Substitutions in a nanobody modelled against an ArnR1-like winged helix-turn-helix protein

The target was an ArnR1-like winged helix-turn-helix domain-containing protein from Nitrososphaerota.

Target sequence: MPSSNTQENDESVSTPFLKHQYRTSFGITWDILRACMEAGIDGISVFKISQKANLSHSVVVDNCRRLTNVGIIKTNRIKKKYIFTITEKGIKFFYELEKFHDTIKEINIRY

Starting nanobody, numbered sequentially along the chain: QVQLQESGGGLVQPGGSLRLSCAASGTMARMKYLGWYRQAPGKERELVASIDKYGNISYAESVEGRFTISRDNVKNTLYLQMNSLKPEDTAMYYCRDIVNDSWGQGTQVTVSS

Binding was never measured, and all structures and outcomes described here are computational predictions.

The first mutant, Y54→F/Y59→P, showed greatly reduced predicted binding relative to the starting nanobody, which served as the reference. In CDR2, Y54 had hydrogen-bonded to the target's E98, while Y59 only grazed the target's I41 and D42. Phenylalanine lacks the bonding hydroxyl, and proline restricts the backbone. The mutant could not be placed reliably on the target, and neither substitution could be singled out as the cause.

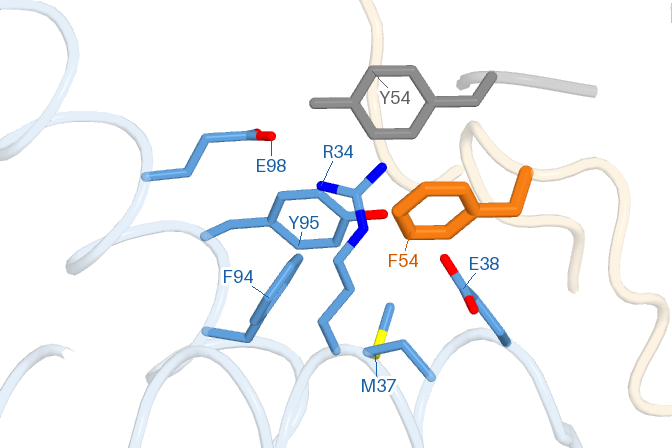
Y54→F near the target's F94, Y95 and E98, with the old side chain in gray, the new one in orange and target residues in blue. The close-ups each come from a single predicted structure, whose polar contacts are dashed; the discussion ignores those that don't recur across predictions.

K32→L, in CDR1, was strongly disfavored by the calculation. K32 had rested against the target's Y95 and hydrogen-bonded to it through the backbone. Leucine retains that backbone and offers a nonpolar surface, so the old contacts did not readily explain why no dependable complex emerged.

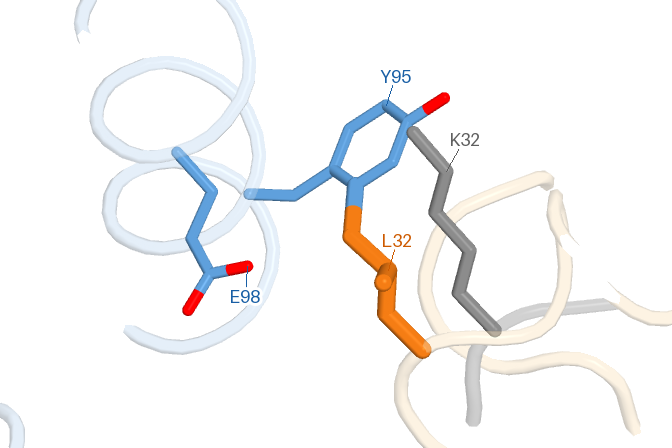
K32→L beside the target's Y95 and E98.

The CDR2 pair Y54→I/S58→D was predicted to be very harmful. Isoleucine could not reproduce the hydrogen bond from Y54 to the target's E98. S58 had lain against the target's G40 and I41, bonding to the backbone of I41, and aspartate may have been too large or too costly to strip of water there. The binding mode became uncertain, leaving both explanations open.

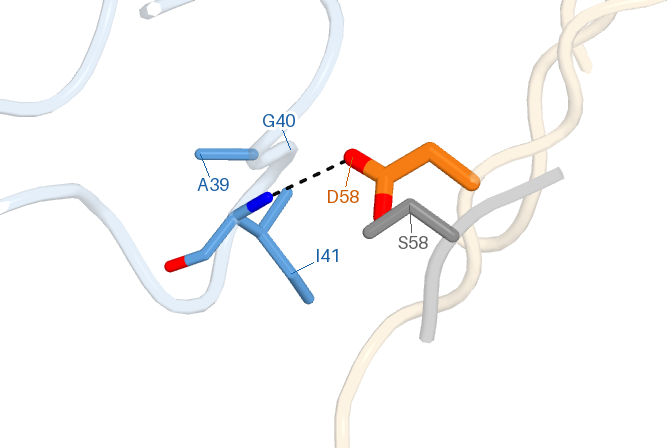
S58→D at the target's A39, G40 and I41.

With Y33→N/D52→L, predicted binding was reduced. The ring of Y33 in CDR1 had covered the target's M37, I91 and Y95, whereas asparagine reached only I91. L52 in CDR2 met M37 and I91, and the binder's K53 and Y54 found new packing. However, K32 lost its hold on the target's Y95, and Y54 its hydrogen bond to E98. The added contacts apparently did not compensate.

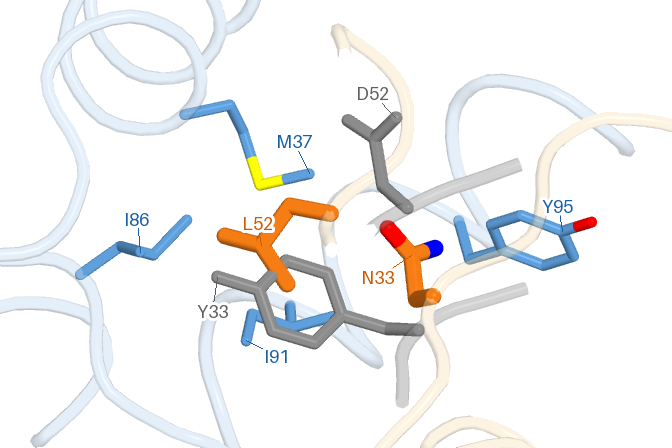
Y33→N/D52→L with the target's M37, I86, I91 and Y95.

The calculation heavily disfavored K32→R/R96→N and gave no trustworthy structure for the complex. Arginine preserved the charge at position 32, beside the target's Y95, but added bulk. In CDR3, R96 had formed a salt bridge with the target's E88, which neutral asparagine cannot do. Losing this bridge was a plausible cause, though it was not tested alone.

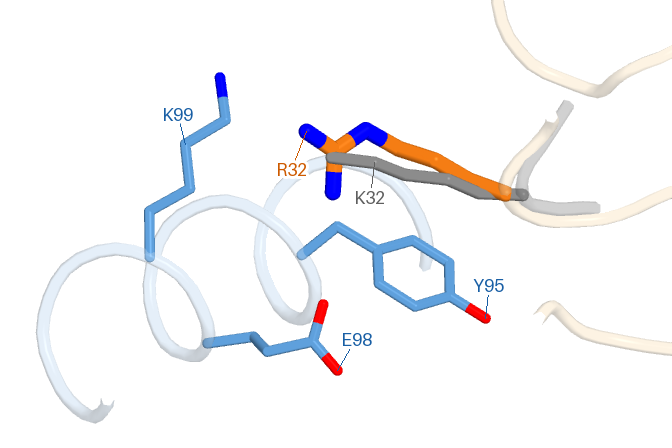
K32→R near the target's Y95, E98 and K99.

S58→N was predicted to be highly deleterious. Asparagine kept the hydrogen bond to the backbone of the target's I41 and still touched G40, but no longer packed against I41. Elsewhere, the binder's I98 lost contact with the target's I91, while K32 gained a salt bridge to E98. The longer side chain may have shifted the nanobody enough to loosen its nonpolar contacts.

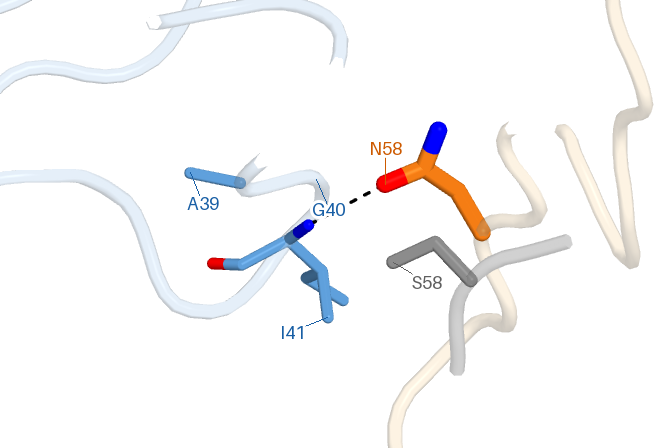
S58→N against the target's A39, G40 and I41.

Predicted binding fell sharply with S50→V in CDR2, and the model found no convincing placement. The serine had made only glancing contact with the target's I41. Although valine might seem a natural partner for isoleucine, its branched side chain may have crowded this site or the nanobody's own neighboring residues.

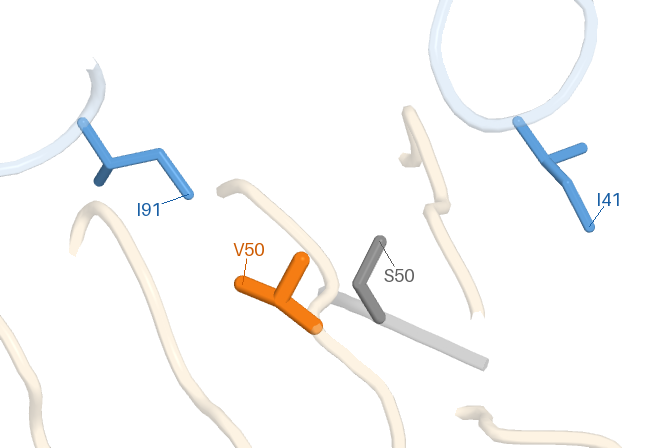
S50→V with the target's I41 and I91.

S58→L was also predicted to be very harmful, with no well-defined complex. Leucine is much larger than serine and has no side-chain group able to bond to the backbone of the target's I41. Together with the asparagine mutant, this suggested that there was little spare room against the target's G40 and I41.

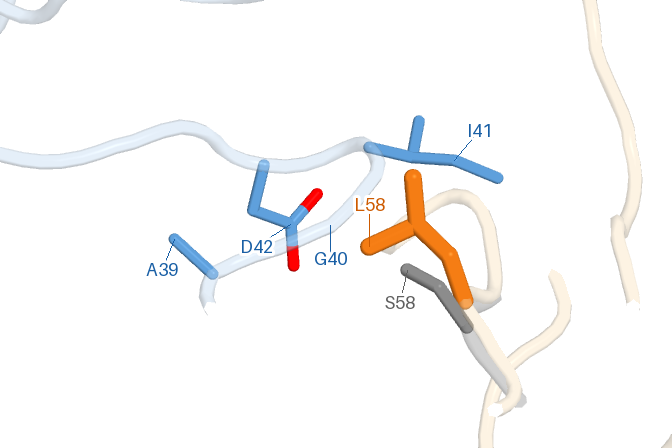
S58→L laid onto the earlier design's pose, beside the target's G40, I41 and D42.

K32→W/D101→E greatly reduced predicted binding. Tryptophan introduced a large ring where lysine had lain against the target's Y95. Glutamate kept the charge of D101 in CDR3 but lengthened a side chain already engaged in a salt bridge with the target's K92. Either could have upset the fit, and the predicted complex was too uncertain to show which.

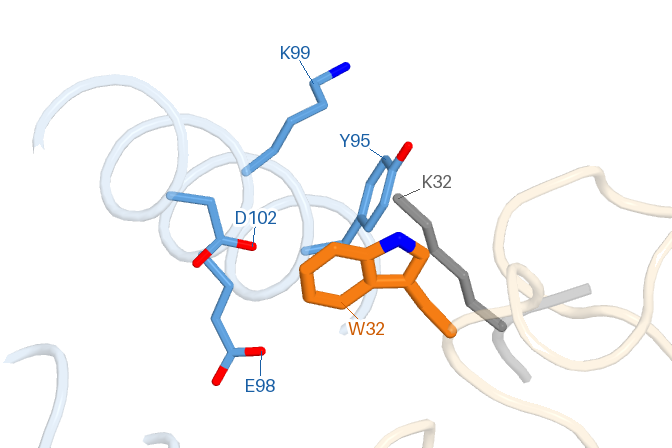
K32→W near the target's Y95, E98, K99 and D102.

Y54→W was disfavored by the calculation. The indole lay against the target's F94, Y95 and E98, but the tyrosine's hydrogen bond to E98 was gone. Broader contact was thus not enough, perhaps because the larger ring fitted awkwardly at this partly charged site.

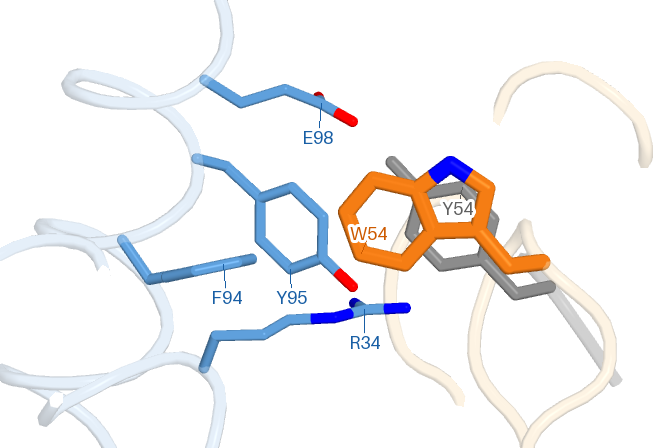
Y54→W among the target's R34, F94, Y95 and E98.

K32→L/N56→K improved predicted binding and became the reference. L32 kept both the backbone hydrogen bond and the packing with the target's Y95. In CDR2, N56 had lacked a steady partner, whereas the longer lysine lay along the target's E38 and bonded to its backbone. The binder's E61 gained a backbone hydrogen bond to the target's D42, although this brought like charges together, and the like-charge approaches of E64 to D42 and R96 to the target's K92 disappeared. Since K32→L alone had been strongly disfavored, the gain evidently depended on K56.

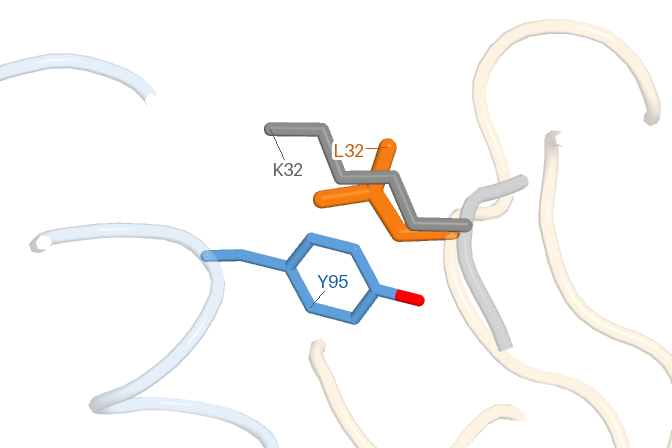
K32→L against the target's Y95.

Y54→N/I57→T was predicted to be beneficial and was carried forward in the new reference. Y54 had touched and hydrogen-bonded to the target's E98, but N54 made no steady contact, and neither did the old or new residue at CDR2 position 57. The contacts therefore did not explain the gain. Smaller polar residues may have suited the exposed loop, and the tyrosine's hydrogen bond was dispensable in this combination.

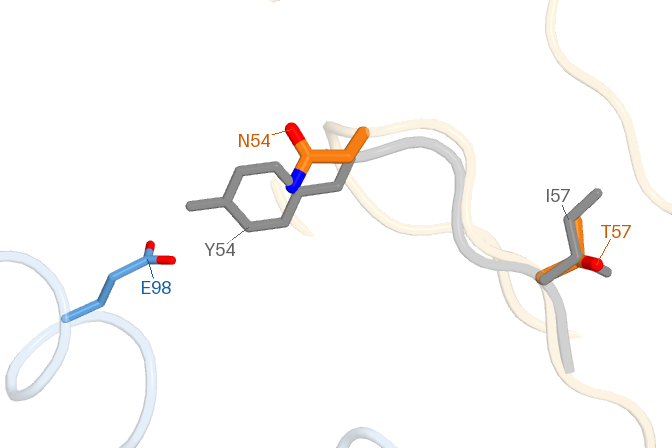
Y54→N/I57→T with the target's E98.

For K56→R/R96→E, predicted binding was greatly reduced, and no reliable arrangement of the two proteins was found. Arginine changed the shape of the side chain that bonded to the backbone of the target's E38. Glutamate at position 96 put a negative charge where arginine had paired with the target's E88. Repulsion there seemed the likelier cause, but the substitutions were not separated.

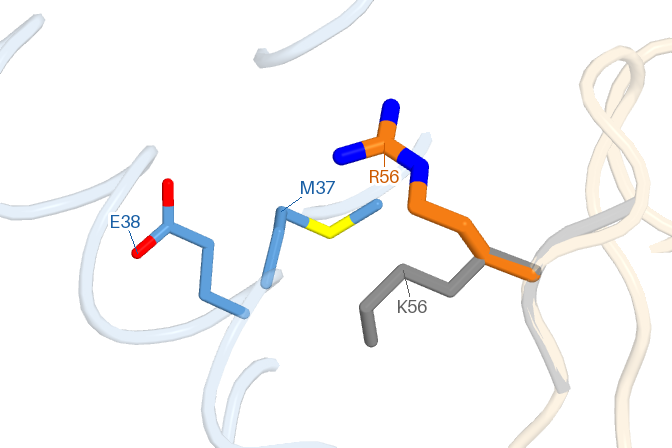
K56→R laid onto the earlier design's pose, near the target's M37 and E38.

I98→V, in CDR3, was favored by the calculation, and this mutant became the reference. Valine, one methylene smaller, touched the target's E88 and I91 just as isoleucine had. The binder's R96 stopped packing against E88 but kept its salt bridge. With no contact gained, a more comfortable fit of the shorter side chain was a possible explanation.

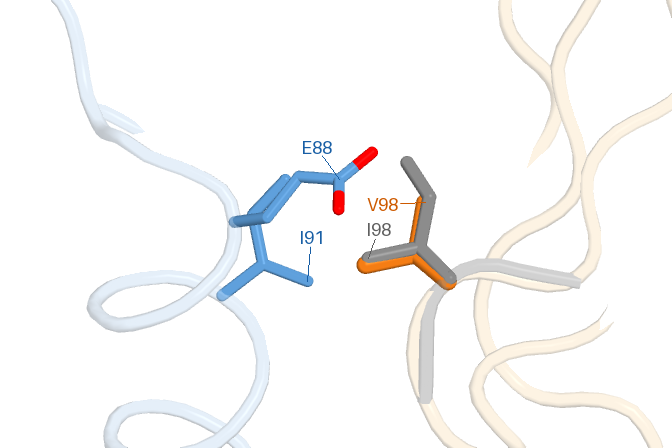
I98→V against the target's E88 and I91.

D52→G was predicted to be highly deleterious. Aspartate and glycine alike only brushed the target's Y95, so direct contacts did not account for the loss. The aspartate may have helped to hold CDR2 in shape, a role that flexible glycine would fill poorly.

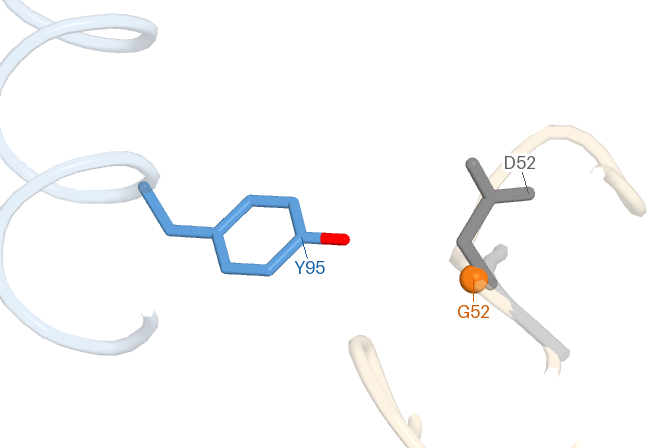
D52→G near the target's Y95.

Restoring two starting residues with L32→K/V98→I reduced predicted binding. K32 made the same contacts with the target's Y95 as leucine, I98 still met the target's E88 and I91, and R96 regained its packing against E88. The result agreed with the earlier preference for valine at position 98 and did not establish a separate advantage for leucine at 32.

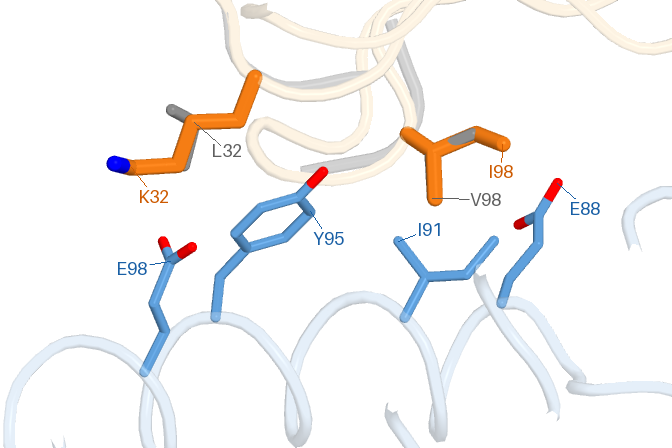
L32→K/V98→I with the target's E88, I91, Y95 and E98.

L32→P/S58→T was strongly disfavored by the calculation. Proline preserved the contacts with the target's Y95. Threonine still touched the target's I41 but lost the hydrogen bond to its backbone, and the bonds from K56 to the target's E38 and from E61 to D42 also disappeared. The extra methyl group may have displaced this side of the interface, although an effect of proline could not be excluded.

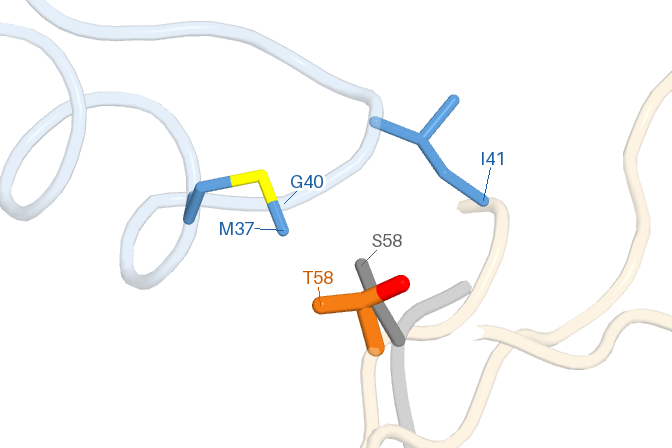
S58→T beside the target's M37, G40 and I41.

K56→N/V98→I was predicted to be harmful. Asparagine gave up the lysine's packing and hydrogen bond with the target's E38, presumably for lack of reach. I98 kept the contacts with the target's E88 and I91, and R96 again lay against E88. Because isoleucine was already known to be less favored, the cost of removing K56 could not be judged separately.

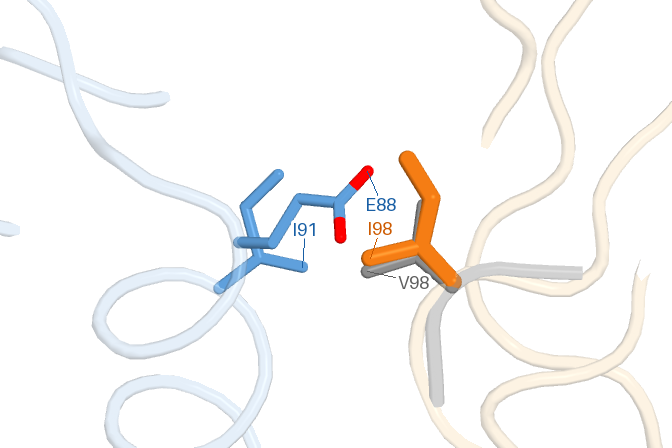
V98→I at the target's E88 and I91.

Predicted binding was greatly reduced by S58→N/V99→A, which yielded no credible model of the complex. Asparagine again replaced the serine bonded to the backbone of the target's I41, while alanine trimmed a CDR3 side chain that had rested on the target's Y95. S58→N alone had been very harmful in the starting nanobody, so the importance of V99 remained unresolved.

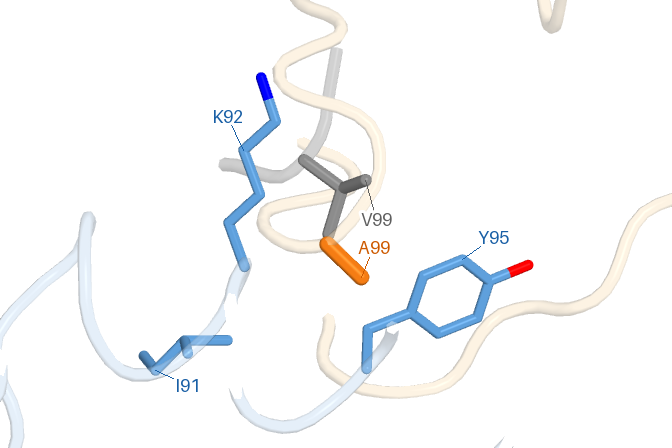
V99→A near the target's I91, K92 and Y95.

The best design overall carried K32→L/Y54→N/N56→K/I57→T/I98→V. Its predicted binding was much improved over the start, and its interface was modelled with confidence.

Final sequence: QVQLQESGGGLVQPGGSLRLSCAASGTMARMLYLGWYRQAPGKERELVASIDKNGKTSYAESVEGRFTISRDNVKNTLYLQMNSLKPEDTAMYYCRDVVNDSWGQGTQVTVSS

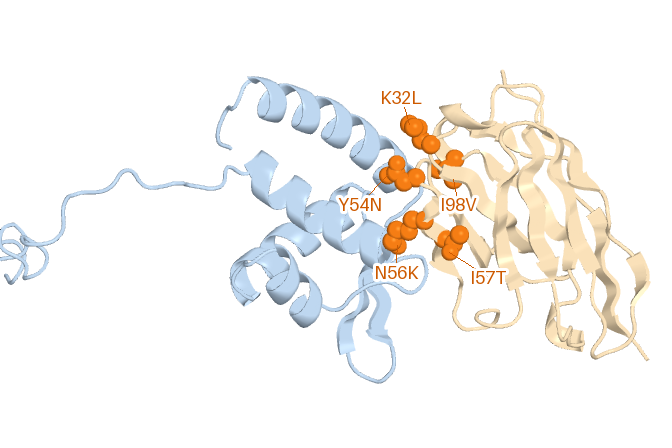
The final complex, with the target in pale blue, the binder in pale orange and the side chains that differ from the start as orange spheres.

Taken together, the predictions favored a binder that covered the target's M37, I91 and Y95 with aromatic and aliphatic side chains. Y33 spanned this patch, L32 and V99 lay against Y95, and valine was preferred to isoleucine at position 98. Complementary polar groups bordered the patch: the binder's K53 paired with the target's E98, R96 and the hydroxyl of Y37 with E88, and D101 with K92. Several of these contacts were never tested individually, but both mutants that removed the positive charge at 96 were strongly disfavored.

At the target's G40 and I41, the predictions favored a small hydrogen-bonding side chain, serine at binder position 58, with framework L47 also resting against I41. They further favored a long lysine at 56 to reach the backbone of the target's E38, serine at 50, aspartate at 52, and the small polar pair N54 and T57. The changes to avoid, on these calculations, were any enlargement of S58, valine at 50, glycine at 52 and tryptophan at 54. Added bulk was generally disfavored even where it made new contacts, and a close fit to the target's loop appeared to matter more.